Student: The target is olivetolic acid cyclase from Cannabis sativa: MAVKHLIILKFKDEITEAQKEEFFKTYVNLVNIIPAMKDVYWGKDVTQKNKEEGYTHIVEVTFESVETIQDYIIHPAHVGFGDVYRSFWEKLLIFDYTPRK

The starting nanobody, numbered sequentially, is: QVQLVEYGGGSVQAGGYLRLSCVASGSVSSILYNGWYRQAPGKERELVASISSSGSTYYADSVKGRFTISRDNAKNTVYLQMNSLKPEDTAVYYCAANVAGSTDGLYWGQGTQVTVSS

Here is the predicted structure of the unmutated complex.
């Protein structure tokens, strides 16, 4: 059963648009390196219904199971991404779910 | 841009050792991850060992306890120490790097042959 891994984030105020672009290019490229990652999408909040909360961007990754999320978490390419880019965000919300109708 | 060049391949008897080197040049400060991969004839390329920019390491089960990855940041060089070599370690070994801003997967070296005889 597929699992969607959602990352909703707010960047620190000093992070430039060029830095955000690098952030997302580098993150999306992990799909080419980490076998557990199946798809990656990202985008900006277009309706801004909760703009006072400050979150602006979302990433969505598809995994085949919760177990494969653990494979991704410990993968050195993911760890290396975090080593460089965790200083870019002010806060994150992470939500993992199995889609239902 | 990053260029990677492997050194240290060769032929050894089973039970022997080799040390591979991977020298990086170009935008080396943008490297987030280094890996050693190998490809034996008729097999898919596989991750053997890797190291993150913070020094976190990974080893495939087939090489744990025998291979050690390390990095010398002053020389922009990643090493693979291969001890207790077995004939099944025979492969072309490739150095790889993940570079910030890249969209096309890993950067690769040209590979170096390792041959282990019985």
């Amino acid at each position: 059963m597929a699992v969607k891994h959602l990352i909703i984030l707010k960047f620190k105020d000093e992070i430039t648009e060029a830095q955000k672009e690098e952030f997302f290019k580098t993150y999306v490229n992990l799909v080419n390196i980490i076998p557990a990652m199946k798809d990656v999408y990202w985008g900006k909040d277009v309706t801004q219904k909760n703009k006072e909360e400050g979150y602006t961007h979302i990433v969505e990754v598809t995994f085949e199971s919760v177990e494969t999320i653990q494979d991704y978490i410990i993968h050195p390419a993911h760890v290396g991404f975090g080593d460089v880019y965790r200083s870019f965000w002010e806060k994150l919300l992470i939500f993992d779910y199995t889609p239902r109708k | 841009q990053v260029q990677l060049v492997e050194y240290g391949g060769g032929s050894v008897q089973a039970g022997g050792y080799l040390r591979l080197s991977c020298v990086a040049s170009g935008s080396v400060s943008s490297i987030l991850y280094n890996g050693w991969y190998r490809q034996a004839p008729g097999k898919e390329r596989e991750l053997v060992a890797s190291i993150s920019s913070s020094g976190s390491t990974y080893y495939a089960d087939s090489v744990k306890g025998r291979f050690t990855i390390s990095r010398d940041n002053a020389k922009n060089t990643v090493y693979l120490q291969m001890n207790s070599l077995k004939p099944e370690d025979t492969a072309v070994y490739y150095c790889a790097a993940n570079v910030a801003g890249s969209t096309d997967g890993l950067y690769w070296g040209q590979g170096t042959q390792v041959t282990v005889s019985s």

Tutor: All structures and binding effects here are computed predictions, not measurements.

Student: What does V28T do in the binder's CDR1?

Tutor: Predicted affinity stays about the same. Neither valine nor the similarly shaped threonine makes steady contact with the target, so the starting design remains the best so far.

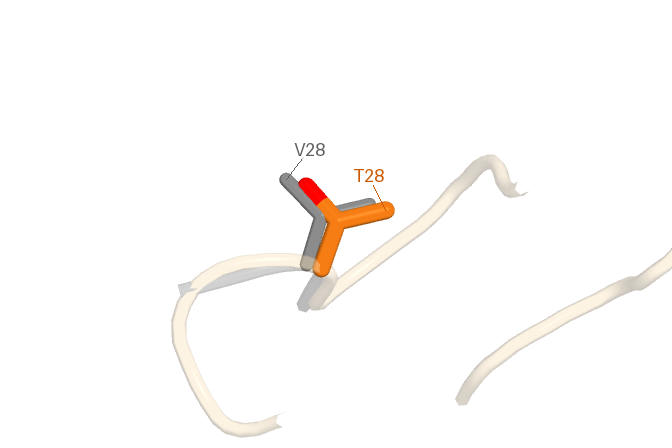
V28T, with no target residue near enough to draw; in close-ups, old side chains are gray, new ones orange and target residues blue. In every panel, a dashed line is a polar contact in that particular model; the text counts only contacts that most of the models share.

Student: And S54G in CDR2?

Tutor: Predicted affinity hardly moves. Glycine keeps the backbone hydrogen bond to target D83, while the side-chain bond goes, as does one from binder S53. Those lost bonds seem to contribute little here. S54 stays.

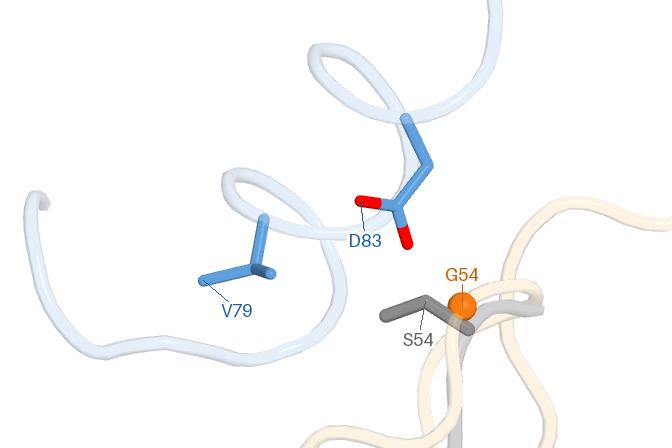
S54G with target V79 and D83.

Student: What about T103E/G105H in CDR3?

Tutor: Predicted affinity decreases sharply. T103 lies against target K25 and hydrogen-bonds to N32 through its backbone, while the backbone of G105 bonds to N29. The variant docks differently, with E103 against target L92 and I94 and H105 against R86. Larger side chains may not fit the original loop arrangement, though either substitution could be responsible.

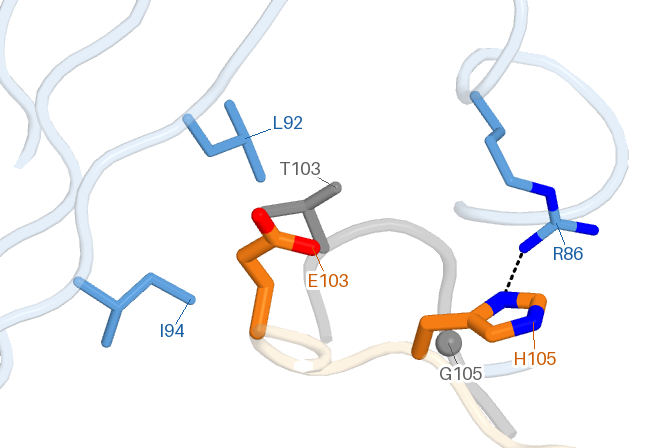
T103E/G105H with target R86, L92 and I94, the old binder laid onto the new pose.

Student: How does N98F/A100R fare, also in CDR3?

Tutor: Predicted affinity increases, making this the best design so far. Where N98 rests on target I33, phenylalanine reaches T26, L30, I33 and A77, a largely nonpolar patch suited to an aromatic ring. A100 only grazes the target, whereas arginine lies against E22 and V84, forms a salt bridge with E22 and hydrogen-bonds to Y85. Binder S102 also gains a hydrogen bond to target N29, while S53 loses its bond to D83. Both substitutions look useful, but the credit belongs to the pair.

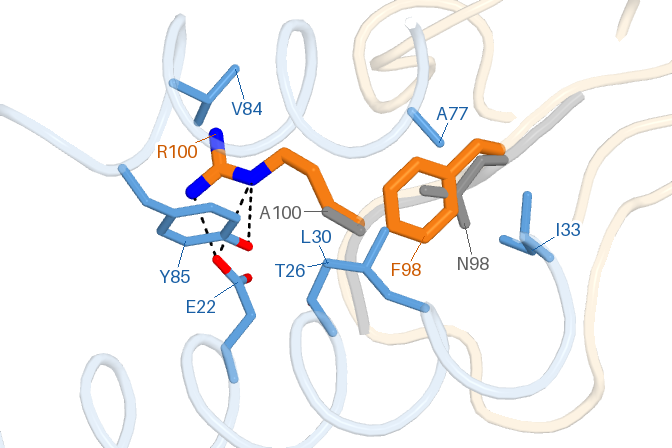
N98F/A100R with target E22, T26, L30, I33, A77, V84 and Y85.

Student: What happens on adding N34T/S56K?

Tutor: Predicted affinity increases again, and both substitutions join the best design so far. Position 34 in CDR1 has no steady target contact before or after, and position 56 in CDR2 just brushes target V79 as either residue. These contacts don't explain the gain.

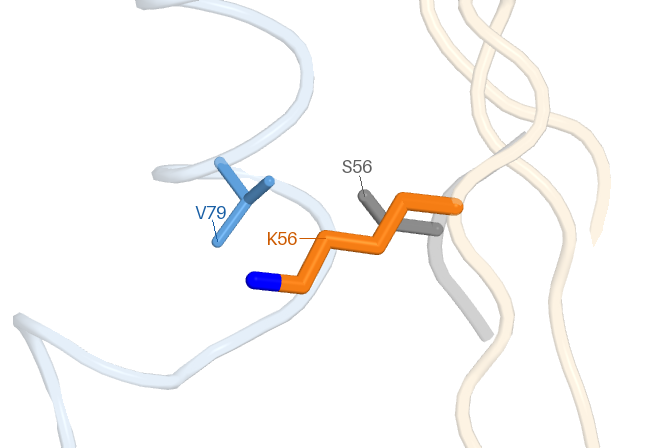
S56K with target V79.

Student: And Y33F/S53T, in CDR1 and CDR2?

Tutor: There is no clear change in predicted affinity, so neither is kept. Phenylalanine sits on target P76 and A77 just as tyrosine does, suggesting that the hydroxyl is dispensable. Position 53 merely trades a glancing contact with target V84 for one with D83.

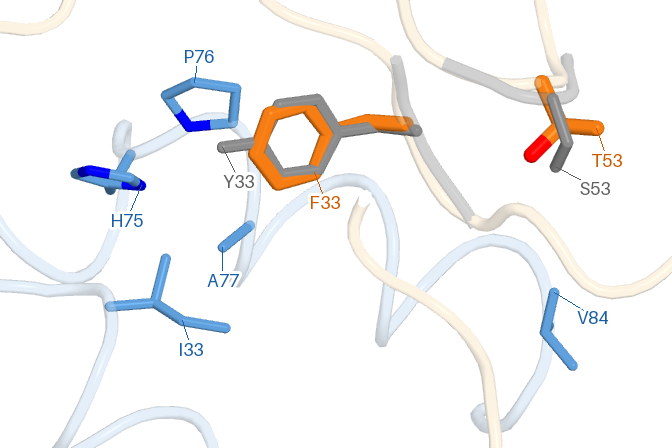
Y33F/S53T with target I33, H75, P76, A77 and V84.

Student: What does L32N do in CDR1?

Tutor: It causes a large decrease in predicted affinity. Leucine nestles against target V84 and Y85, but asparagine keeps only V84. Binder R100 now touches Y85 and loses its salt bridge with E22. A polar amide probably suits this hydrophobic spot poorly, and it may unsettle the arginine too.

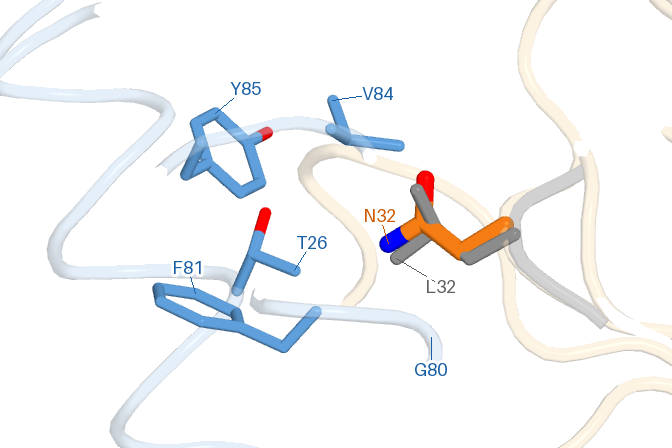
L32N with target T26, G80, F81, V84 and Y85.

Student: Suppose L32N comes with Y58I in CDR2?

Tutor: Predicted affinity again decreases steeply from the best design so far. Binder N32 touches target G80 and V84, while I58 keeps tyrosine's contact with P76 and adds V79. Other contacts appear, including binder F98 against target F81, but the R100 salt bridge is again missing. L32N alone produces a similar drop, so this says little about Y58I.

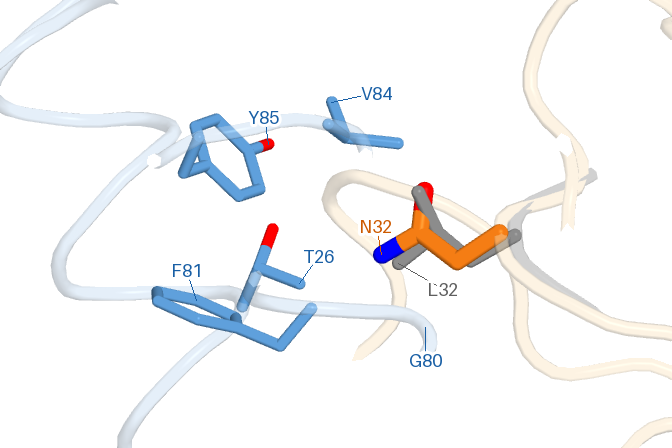
L32N with target T26, G80, F81, V84 and Y85.

Student: How about Y33D?

Tutor: Predicted affinity is essentially unchanged. Aspartate still touches target P76 but no longer reaches A77. Since a small charged residue can stand in for the ring, that packing appears to matter little. Y33 stays.

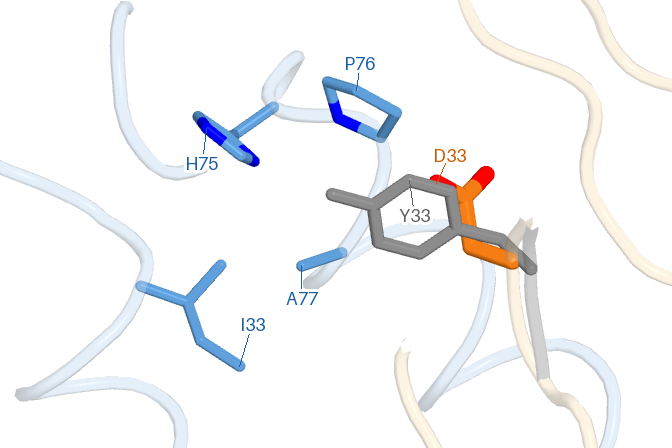
Y33D with target I33, H75, P76 and A77.

Student: What comes of R100Y/G105E?

Tutor: Predicted affinity decreases greatly, and no reliable binding arrangement emerges. Tyrosine cannot reproduce the arginine's salt bridge with target E22, and glutamate adds bulk and charge where glycine's backbone meets target N29. Either could be the cause.

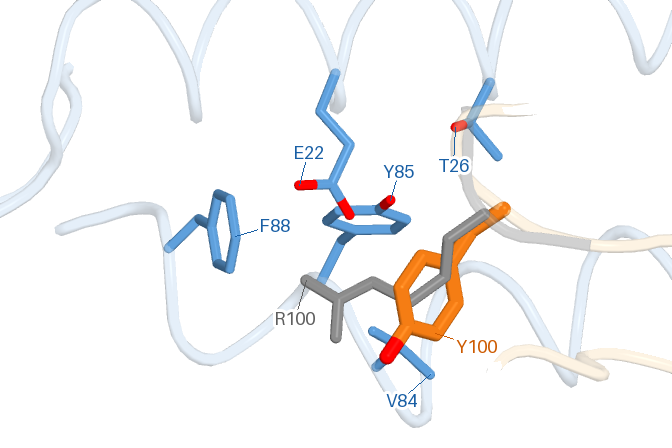
R100Y with target E22, T26, V84, Y85 and F88.

Student: And S50N/R100Q?

Tutor: The decrease in predicted affinity is large, and the binder's placement is too uncertain to read contacts from. S50, in CDR2, only skims target P76, whereas R100 pairs with E22. Glutamine is long and polar but uncharged, so losing that pairing is a plausible cause, though S50N may contribute.

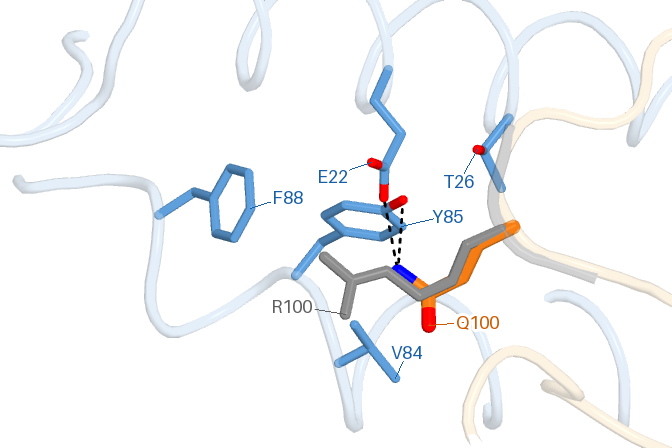
R100Q with target E22, T26, V84, Y85 and F88.

Student: What does D104N change in CDR3?

Tutor: Predicted affinity holds level. Both residues hydrogen-bond to target N29 through the backbone, so the negative charge seems unnecessary. The best design so far keeps D104.

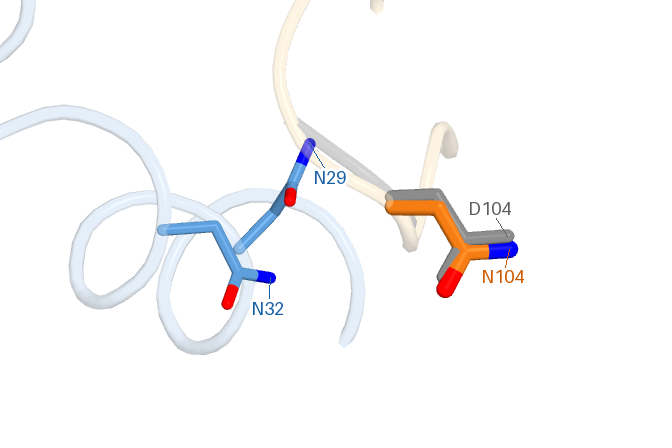
D104N with target N29 and N32.

Student: What about L32I?

Tutor: Predicted affinity increases, and this becomes the best design so far. Leucine contacts target V84 and Y85, while isoleucine contacts G80 and V84. It is still hydrophobic, and branching closer to the backbone may fit it better against this helix, where G80 has no side chain in the way. The gain comes despite binder S52 losing a hydrogen bond to target D83.

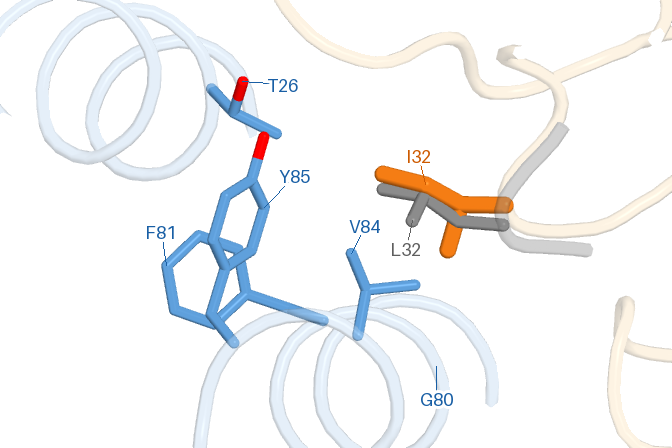
L32I with target T26, G80, F81, V84 and Y85.

Student: From there, what does I32R/R100T do?

Tutor: Predicted affinity decreases heavily, with no dependable model of the complex. A long, charged residue replaces the isoleucine against target G80 and V84, and a short, neutral one replaces the partner of target E22. Both look unfavorable, but their effects can't be separated.

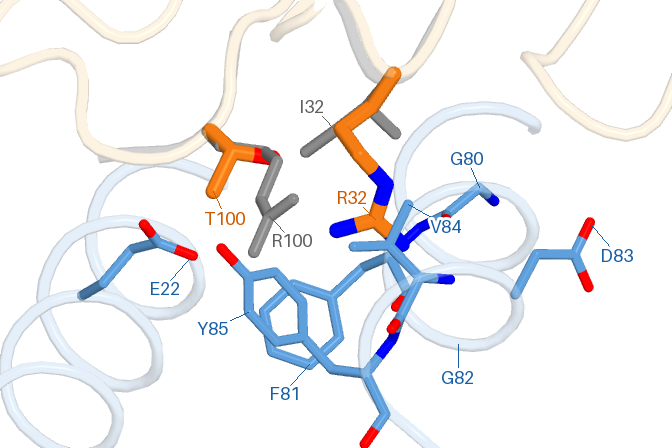
I32R/R100T laid onto the earlier design's pose, with target E22, G80, F81, G82, D83, V84 and Y85.

Student: And Y33E/R100Q?

Tutor: Here too predicted affinity decreases sharply, and the docking is uncertain. The substitutions remove the ring on target P76 and A77 and the charge facing E22. Because position 33 tolerates aspartate, R100Q is the likelier cause, although the longer glutamate might behave differently.

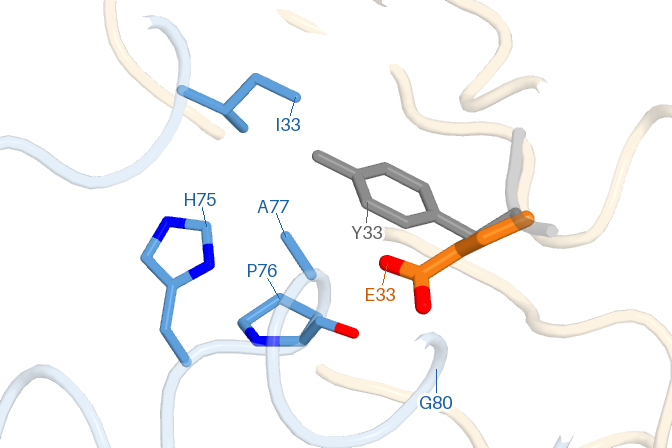
Y33E laid onto the earlier design's pose, with target I33, H75, P76, A77 and G80.

Student: What does S50N do by itself?

Tutor: Predicted affinity decreases, though less than in the design that also has R100Q. Asparagine, like serine, makes only slight contact with target P76, but binder S54 loses its hydrogen bond to D83. The larger residue may nudge CDR2 out of place. That bond is an incomplete explanation, since S54G gives it up with little effect.

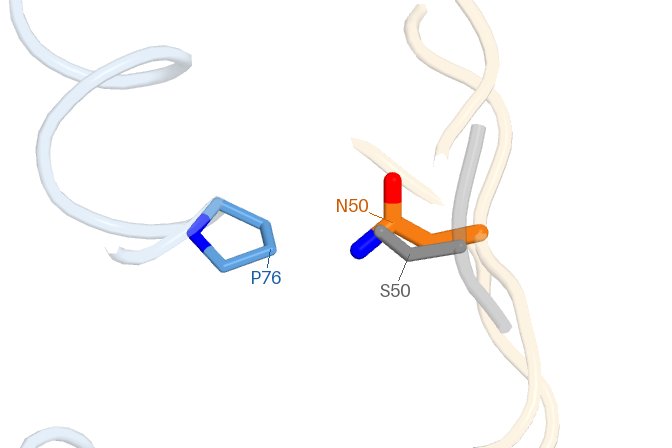
S50N with target P76.

Student: And S102V in CDR3?

Tutor: Predicted affinity remains much the same. Valine gives up serine's side-chain hydrogen bond to target N29 but preserves the backbone one, which suggests the hydroxyl adds little. S102 stays.

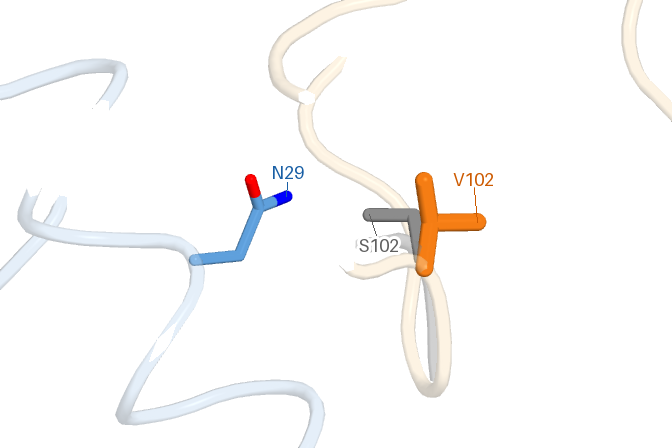
S102V with target N29.

Student: Which design is best overall?

Tutor: The one carrying L32I/N34T/S56K/N98F/A100R, whose predicted affinity is far above the start's and whose interface is modelled with confidence: QVQLVEYGGGSVQAGGYLRLSCVASGSVSSIIYTGWYRQAPGKERELVASISSSGKTYYADSVKGRFTISRDNAKNTVYLQMNSLKPEDTAVYYCAAFVRGSTDGLYWGQGTQVTVSS

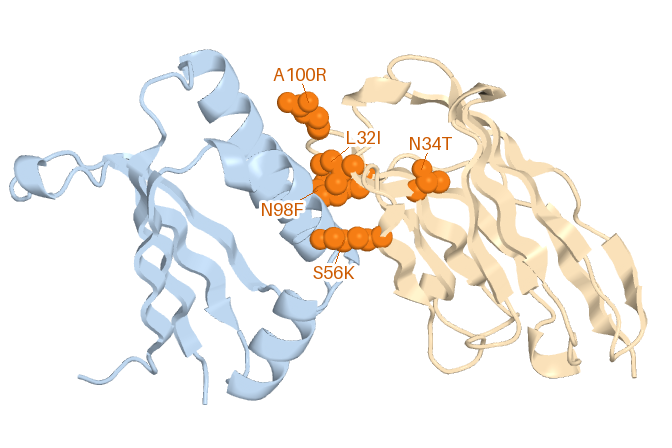
The final complex, with the target pale blue, the binder pale orange and side chains that differ from the start as orange spheres.

Student: So what does this target want from a binder?

Tutor: The predictions favor hydrophobic packing on its helices, with a salt bridge alongside. Binder position 32 does best with isoleucine against target G80 and V84, less well with leucine and poorly with asparagine. They also favor, as a pair, an aromatic F98 on target T26, L30, I33 and A77 and a positive R100 facing E22. Every design that replaces that arginine falls far back, although each carries another substitution too.

Binder residues 101 to 105 hold target T26, N29 and N32 mainly through backbone hydrogen bonds, so the loop's shape probably counts for more than the side chains at 102 and 104. T103 and G105 are safest left alone.

Binder Y33, L47 and Y58 surround target P76, with position 33 accepting phenylalanine or aspartate. In the final model, binder K56 forms a salt bridge with target D83 but also lies near the like-charged R86, and its benefit is never separated from that of T34.

Overall, the predictions favor avoiding polar residues at binder position 32, loss of the positive charge at 100, added bulk or charge at 103 and 105, and asparagine in place of the small serine at 50.